Designing a minibinder against a DUF4360 protein

A tryptophan lies on the strand-built face of this target, a DUF4360 domain-containing protein from Actinomycetes, with leucines and arginines nearby. An 87-residue minibinder is modelled against that face. Every structure and binding outcome here is computed, and nothing is measured.

Target sequence: MTFRLTGARWAALVSAVALSTTLIPSAALGAGAAEDLSAPPSGRITLDVQTVNGSGCPAGTASVSMLPDNTGFKINYSNFRAEDGGTADPTAFRKNCQVNLNVHIPQGFTFAVARADHWGRLHLEAGATALERSNYYYQGSAENNFVDHAFTGPLSGTWRATDITPVAELVYSPCGETRNLNINSELRVNSGTSTGRNYISMRASDGEVYTLVQFQWKQC

Starting binder: QNIDFDLETFQLNVDNEDQITQDDIVIIYFAVMQKFDSLPEPQKEILEKQGFEEFYEQFVEYMQQDDKKGAFKALKMMIEFLRKILQ

Computed backbone of the complex, before any changes:
Amino acid sequence: MTFRLTGARWAALVSAVALSTTLIPSAALGAGAAEDLSAPPSGRITLDVQTVNGSGCPAGTASVSMLPDNTGFKINYSNFRAEDGGTADPTAFRKNCQVNLNVHIPQGFTFAVARADHWGRLHLEAGATALERSNYYYQGSAENNFVDHAFTGPLSGTWRATDITPVAELVYSPCGETRNLNINSELRVNSGTSTGRNYISMRASDGEVYTLVQFQWKQC
Amino acid sequence: QNIDFDLETFQLNVDNEDQITQDDIVIIYFAVMQKFDSLPEPQKEILEKQGFEEFYEQFVEYMQQDDKKGAFKALKMMIEFLRKILQ
């Protein structure tokens, strides 16, 4: 094992203080588990990709991998790029990707999506614009939580978009059950008054990570 | 064990930086950002004015280039800013 986080050491120190007041019922430890929002389950968490669909993630062009410490996961894209203007395909101005994940968690735990980072490359001439849009929802829930990030040319190079849910607004899955999580992403480009080729992409030059999803864990 | 990161003090000790993986960097990054996101707004503003945002931009650029050494160097600077707030 190449890595140690001492969050367990910190949690053990909190537990030692709680033990000195052990008249507190197990419900107080449940409240303490809500305070232990950064401590994932110690057991292996698995993610099964149920579907990957969209014009931005044709079959075989997106992959998902769980981090070994269960704090979150990565999505790598090899083809997620929208473009407009110049010699661009006139239908390529909008691309989307929906990833449906079955999240296998141990009994007594639940999770929420606390943070998502989307990183990529863009090129926008003066007069061009781009949009990144995301939403995160459990299967069967409403899809009305879109988060937009807009970009205006002239602008070239790295772009990033971060979606953060405050702790008080986190939506946890029901305890002790496998959860299907949907992550929707959309990229748009409008060349506007520009004359050249404009693009926005979520891909590395060598296929490195472009979407990082951080979980917040909670004991039930 | 190559990496020892104390989430209470934000002390990071690495025995061999040449052995750091991308997953190691992402794990550290998540801990850094979870802490940063939890800070009161005045403290976030202080960190941003001191240069936290500039090193975060460098970190993302290096990650996209698959430059683990550059990314880790930027991440260590972000950690140092957080350590100062925690004192």

At the start, binder helix 1 lies across target Leu67 and Leu212, while helix 3 covers the tryptophan, target Trp119. The binder's first few residues pair with the target's N-terminal backbone. All substitutions are in the binder, and each trial is built on and compared with the best design so far.

Q: The Asp4Glu and Gln34Ile variant is predicted to bind about as well as the starting design. True or false?

A: False; it is predicted to bind far worse. Asp4, in the binder's short strand, forms a salt bridge with target Arg4, while Gln34 in helix 1 only grazes target Leu37, Gln214 and Gln216. The variant cannot be placed reliably on the target, so its contacts cannot explain the loss, and neither substitution can be singled out. Both are dropped.

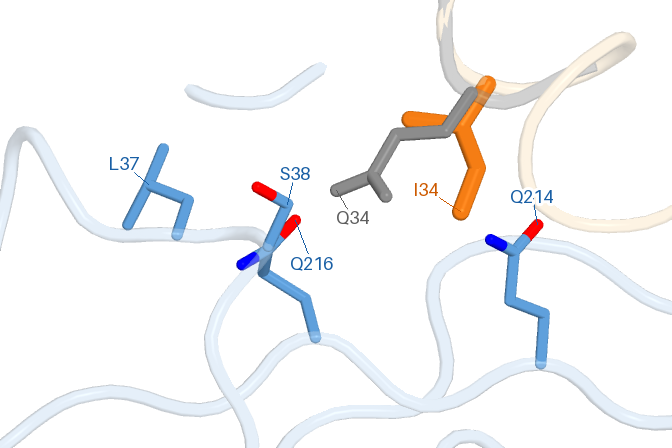
Gln34Ile overlaid on the earlier pose, with the old side chain gray, the new one orange, and target Leu37, Gln214 and Gln216 blue. Dashes in these pictures mark polar contacts in a single prediction; only those that persist from model to model count as bonds in the text.

Q: With Gln22Glu, is the binder expected to become less sticky toward the target?

A: Yes, less sticky in the prediction. Gln22 in helix 1 hydrogen-bonds to target Lys74 and rests against target Val209. Glutamate makes a salt bridge with that lysine but also brings negative charge close to target Glu208, and the repulsion may outweigh the gain. Binder Gln1 also loses its hydrogen bond to target Arg4. Gln22 stays.

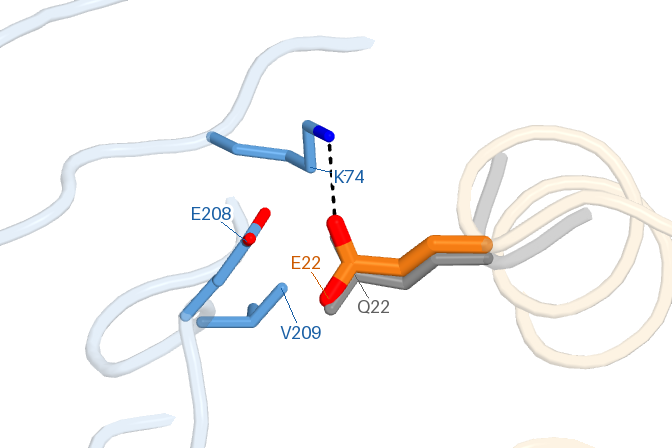
Gln22Glu beside target Lys74, Glu208 and Val209.

Q: In what direction, if any, would Ile27Lys with Phe30His move predicted binding?

A: Steeply downward. Both sit in helix 1, where Ile27 touches target Phe3, Pro68 and Asp69, and Phe30 nestles among target Leu67, Thr71, Leu212, Val213 and Gln214. No dependable binding arrangement emerges for the variant. Polar side chains probably suit this largely nonpolar patch poorly, though the trial cannot apportion the damage. Neither is kept.

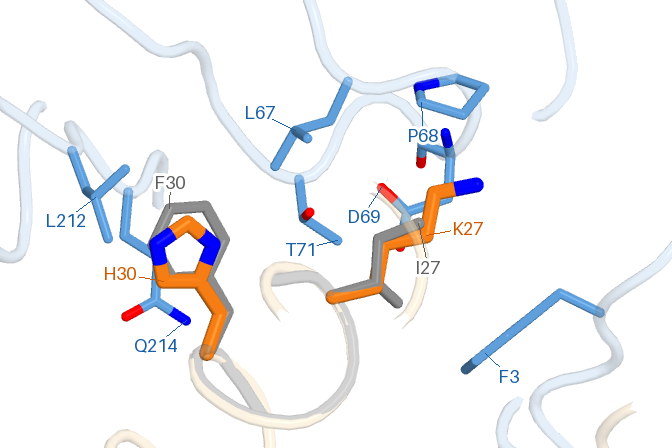
Ile27Lys and Phe30His overlaid on the earlier pose, near target Phe3, Leu67, Pro68 and Leu212.

Q: Say we put Phe30His alone into the binder. Gain, loss, or no real change?

A: A large predicted loss. Again the model finds no convincing placement, so this substitution is damaging even with Ile27 intact. Histidine keeps a flat ring but is smaller and more polar than phenylalanine, which suggests that target Leu67 and Leu212 need a broad hydrophobic partner. Phe30 stays.

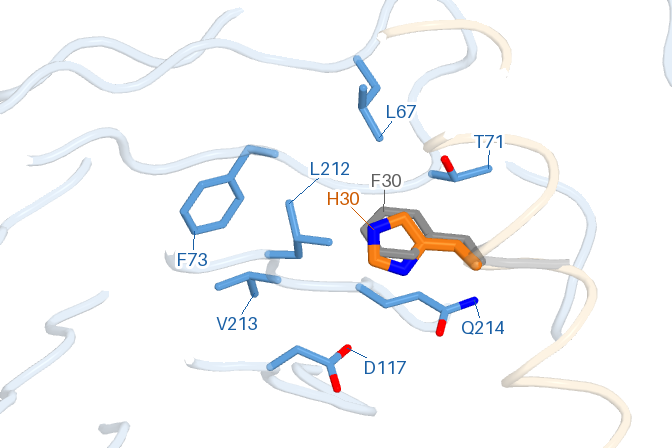
Phe30His overlaid on the earlier pose, among target Leu67, Thr71, Leu212 and Gln214.

Q: Is the Glu61Phe variant predicted to bind more tightly than the best design so far?

A: No, predicted binding is essentially unchanged. Glu61 in helix 3 makes a salt bridge with target Arg121 and a hydrogen bond to target Thr158. Phenylalanine merely brushes both, and binder Gln1 loses its hydrogen bond to target Arg4. These polar links may be worth little because water competes for them. The starting design remains the best so far.

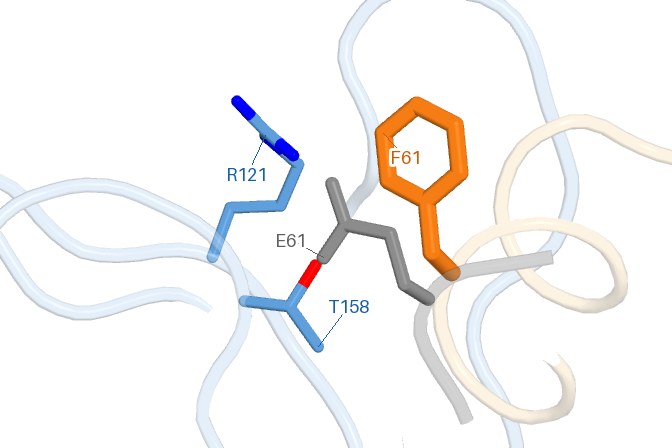
Glu61Phe beside target Arg121 and Thr158.

Q: Which bin does Gln64Val fall into: stronger binder, weaker binder, or no change?

A: Stronger binder, as predicted by the model. Gln64 in helix 3 lies against target Trp119 and Gly120 and hydrogen-bonds to target Thr158. Valine gives up that bond and sits against target Arg121 and Thr158, while binder Gln1 loses contact with target Arg4. A compact nonpolar side chain may fit here at less cost in lost flexibility and displaced water. Gln64Val is carried forward.

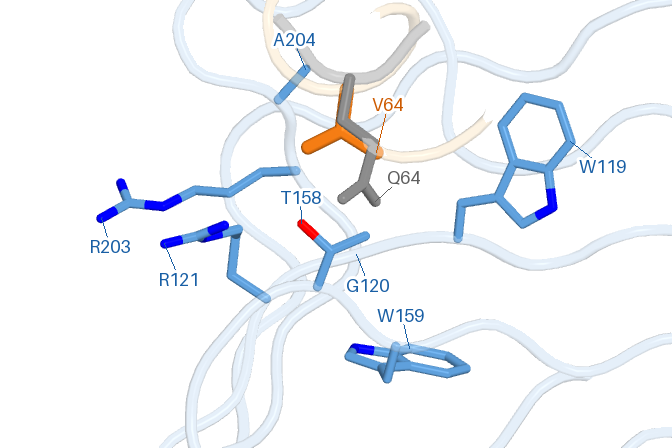
Gln64Val among target Trp119, Gly120, Arg121 and Thr158.

Q: The Val26Ile variant and the best design so far bind about equally in the model. True or false?

A: True, the predictions are about equal. Either side chain at this helix 1 position contacts target Leu67 and Leu212, so the extra carbon finds no new partner. The binder's N-terminus gains contacts with target Thr2 and Arg4, and binder Asp66 stops resting on target Glu208, with no net benefit. Val26 stays.

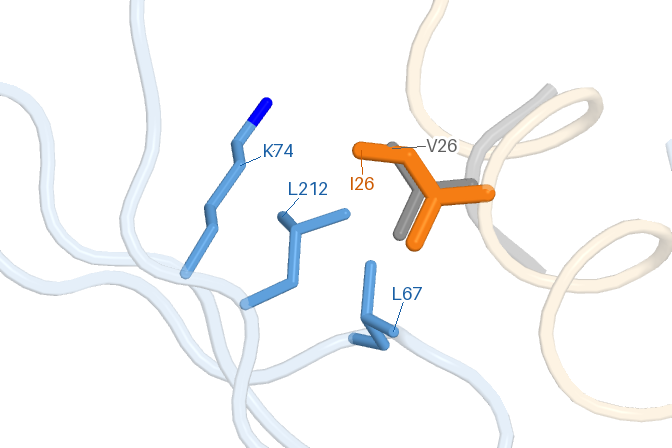
Val26Ile beside target Leu67, Lys74 and Leu212.

Q: With Glu57Asp and Ile85Gln, does the binder become less sticky?

A: No, it is predicted to become stickier. In helix 3, the shorter Asp57 keeps the salt bridge to target Arg160 and adds contact with target Thr2. Position 85, in helix 4, has no lasting contact with the target before or after. The binder shifts, and its Gln34 loses a hydrogen bond to target Gln216. A shorter acid may hold the bridge more firmly, but neither substitution is tested alone. Both are carried forward.

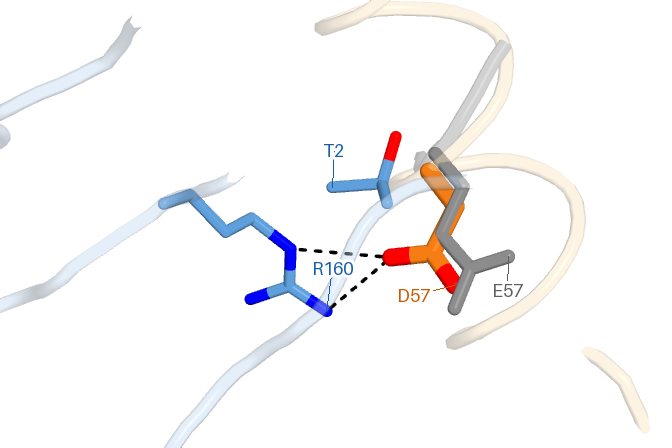
Glu57Asp beside target Thr2 and Arg160.

Q: Which way, if any, would Glu61Gln with Asp66Ser move binding?

A: Neither way; predicted binding stays about where it is. Gln61 loses the salt bridge to target Arg121 and only skims target Thr158. Ser66, in a binder loop, removes a negative charge close to target Glu208, and the binder repositions. The lost attraction and relieved repulsion could cancel, or both could be minor. Neither substitution is kept.

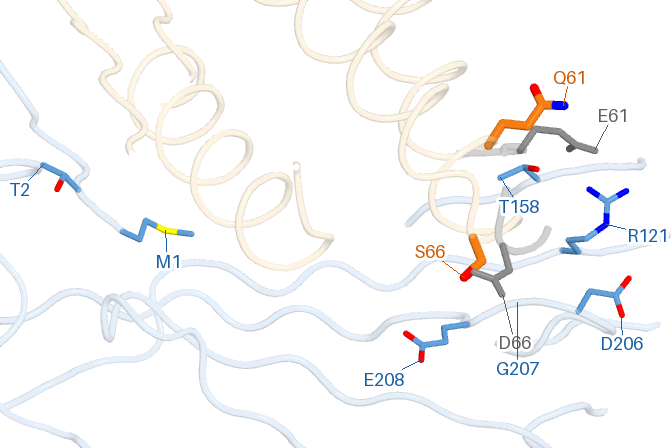
Glu61Gln and Asp66Ser with target Arg121, Thr158, Asp206 and Glu208.

Q: Suppose the binder carries Tyr29Arg and Glu61Thr. Gain, loss, or no real change?

A: A large computed loss. Tyr29 in helix 1 hydrogen-bonds to target Arg115 and Asp117 and lays its ring against target Trp119 and Leu212. The variant has no trustworthy bound structure. Arginine would remove the ring and put positive charge near target Arg115. Since position 61 has already tolerated losing its salt bridge, Tyr29Arg is the likelier cause, though it is not isolated. Both are dropped.

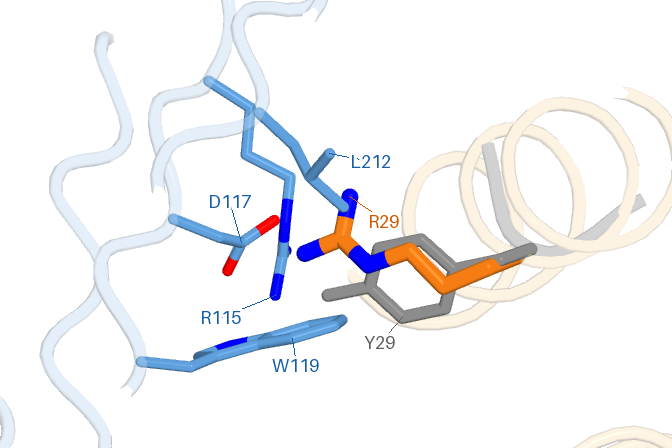
Tyr29Arg overlaid on the earlier pose, among target Arg115, Asp117, Trp119 and Leu212.

Q: Does the variant with Phe30Thr and Asp57Trp bind more tightly than the best design so far?

A: No; modelled binding is weaker. Of Phe30's broad set of partners, threonine keeps only target Gln214. Trp57 spreads over target Thr158, Trp159 and Arg160 but cannot form the salt bridge. The binder moves, gaining N-terminal contacts while losing others with target Leu67, Ile164 and Arg121. Reduced hydrophobic cover at position 30 would agree with the histidine result, but either substitution may contribute. Neither is kept.

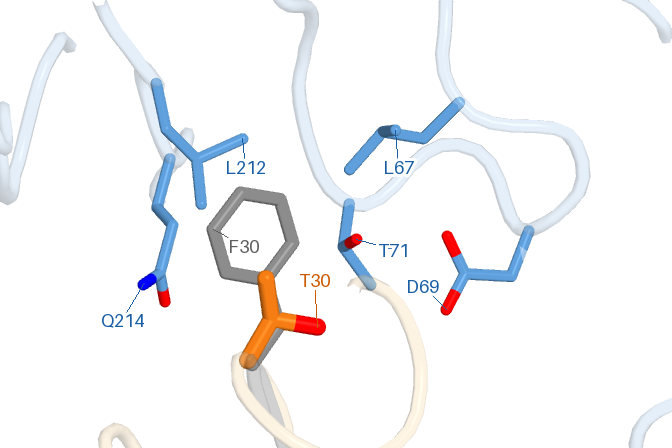
Phe30Thr, with the old binder overlaid on the new pose, near target Leu67, Leu212 and Gln214.

Q: How does Asp23Tyr sort: stronger binder, weaker binder, or no change?

A: A far weaker binder, by prediction. Asp23 in helix 1 tucks against target Leu67 and Pro68 and forms a salt bridge with target Lys74. With tyrosine, the model cannot settle on a complex. The missing charge, the added bulk or both could be responsible. Asp23 stays.

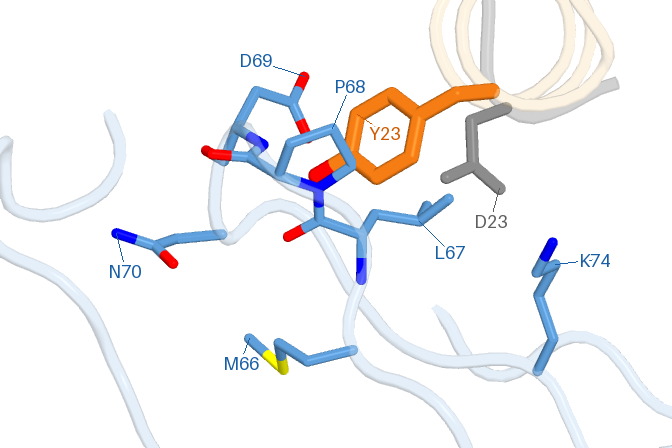
Asp23Tyr overlaid on the earlier pose, beside target Leu67, Pro68 and Lys74.

Q: The Glu53Asp variant is expected to bind about as well as the best design so far. True or false?

A: True, about equally well in the model. Glu53 in helix 3 now hardly reaches target Arg4 and Arg160, whereas aspartate forms salt bridges with both. The contacts do not explain why this brings no gain. Glu53 stays.

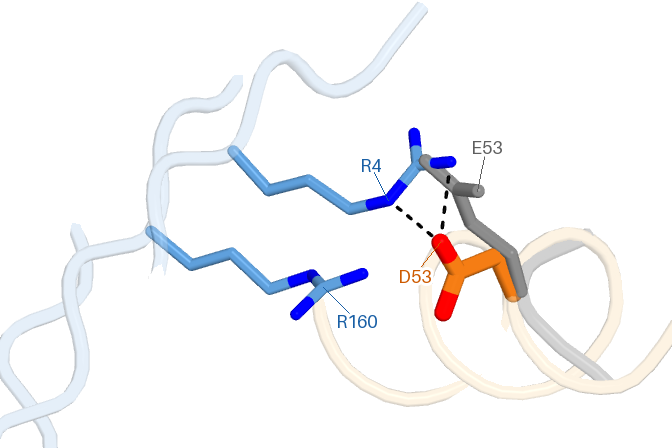
Glu53Asp beside target Arg4 and Arg160.

Q: With Asp23Tyr and Glu48Tyr together, does the binder become less sticky?

A: Yes, it is predicted to be far less sticky. The acid that pairs with target Lys74 is gone again, and the bound arrangement is again uncertain. Glu48 in helix 2 has no regular target partner, and replacing it offers no rescue. Asp23Tyr alone already gives a large loss. Both are dropped.

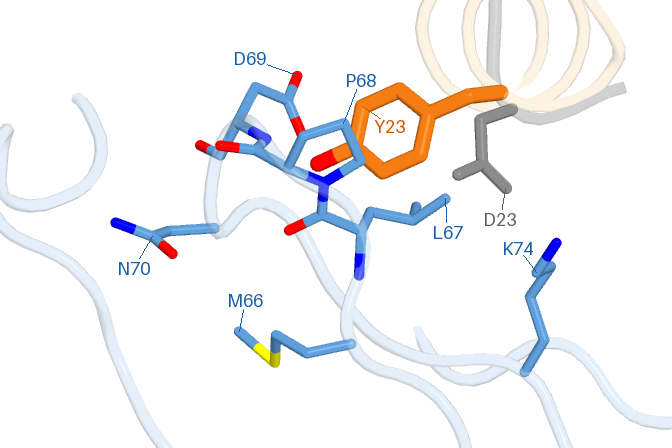
Asp23Tyr from the double variant, overlaid on the earlier pose near target Leu67, Pro68 and Lys74.

Q: In what direction, if any, would Val60Asn with Val64Phe move predicted binding?

A: Sharply downward. Val60 in helix 3 rests on target Trp119 and Arg160; asparagine keeps both contacts and adds a hydrogen bond to the tryptophan. Phe64 keeps valine's partners and also reaches target Gly120, Arg203, Ala204 and Val209. Yet the binder shifts, its Tyr29 leaves target Trp119, and its Glu61 loses the bridge to target Arg121. Polarity at 60 or bulk at 64 may disturb the wider fit despite the extra local contacts. Both valines stay.

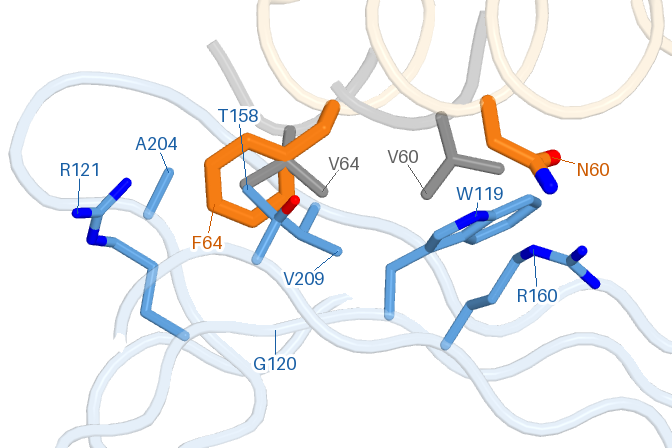
Val60Asn and Val64Phe among target Trp119, Arg121, Thr158 and Arg160.

Q: Say we introduce Glu53Ala. Gain, loss, or no real change?

A: No real change is predicted. Glu53 has only glancing contact with target Arg4 and Arg160, and alanine just grazes the latter as the binder shifts. With glutamate, aspartate and alanine faring alike, charge here seems to matter little. The substitution is not kept.

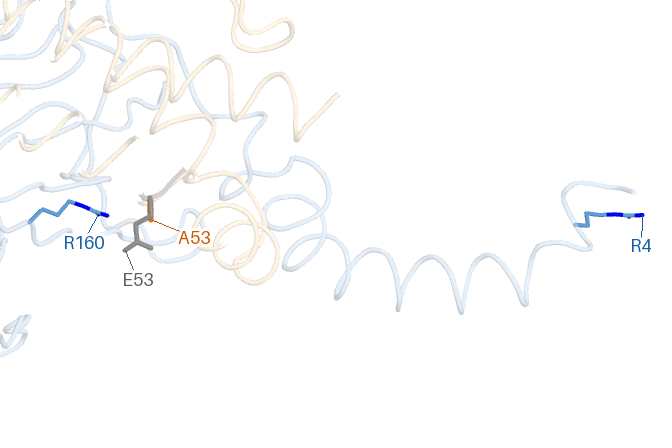
Glu53Ala beside target Arg4 and Arg160.

The best design overall carries Glu57Asp, Gln64Val and Ile85Gln. It is predicted to bind better than the start, and its interface is modelled with confidence.

Final binder: QNIDFDLETFQLNVDNEDQITQDDIVIIYFAVMQKFDSLPEPQKEILEKQGFEEFYDQFVEYMVQDDKKGAFKALKMMIEFLRKQLQ

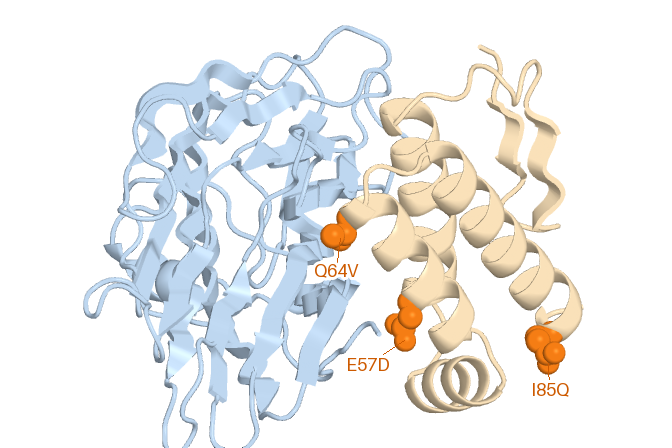
The final complex, with the target pale blue, the binder pale orange, and Glu57Asp, Gln64Val and Ile85Gln as orange spheres.

On binder helix 1, the predictions favor a large hydrophobic ring, Phe30, over target Leu67 and Leu212, and a small acid, Asp23, beside target Lys74. They probably also favor Tyr29, whose ring meets target Trp119 while its hydroxyl bonds to target Arg115 and Asp117. Position 26 accepts valine or isoleucine.

On helix 3, they favor compact, nonpolar Val64. Val60 on target Trp119 and Asp57 at target Arg160 are supported only by paired substitutions, the gain with Asp57 coming alongside Gln85. Binder Tyr56, Phe59 and Met63 also line the interface but are untested, while positions 53 and 61 tolerate change.

The predictions argue against smaller, more polar residues at binder position 30, tyrosine at 23 and glutamate at 22, near target Glu208. Arginine at 29 is suspect, as is asparagine at 60 combined with phenylalanine at 64. Overall, they favor well-fitted cover of the target's leucines and tryptophan over additional salt bridges.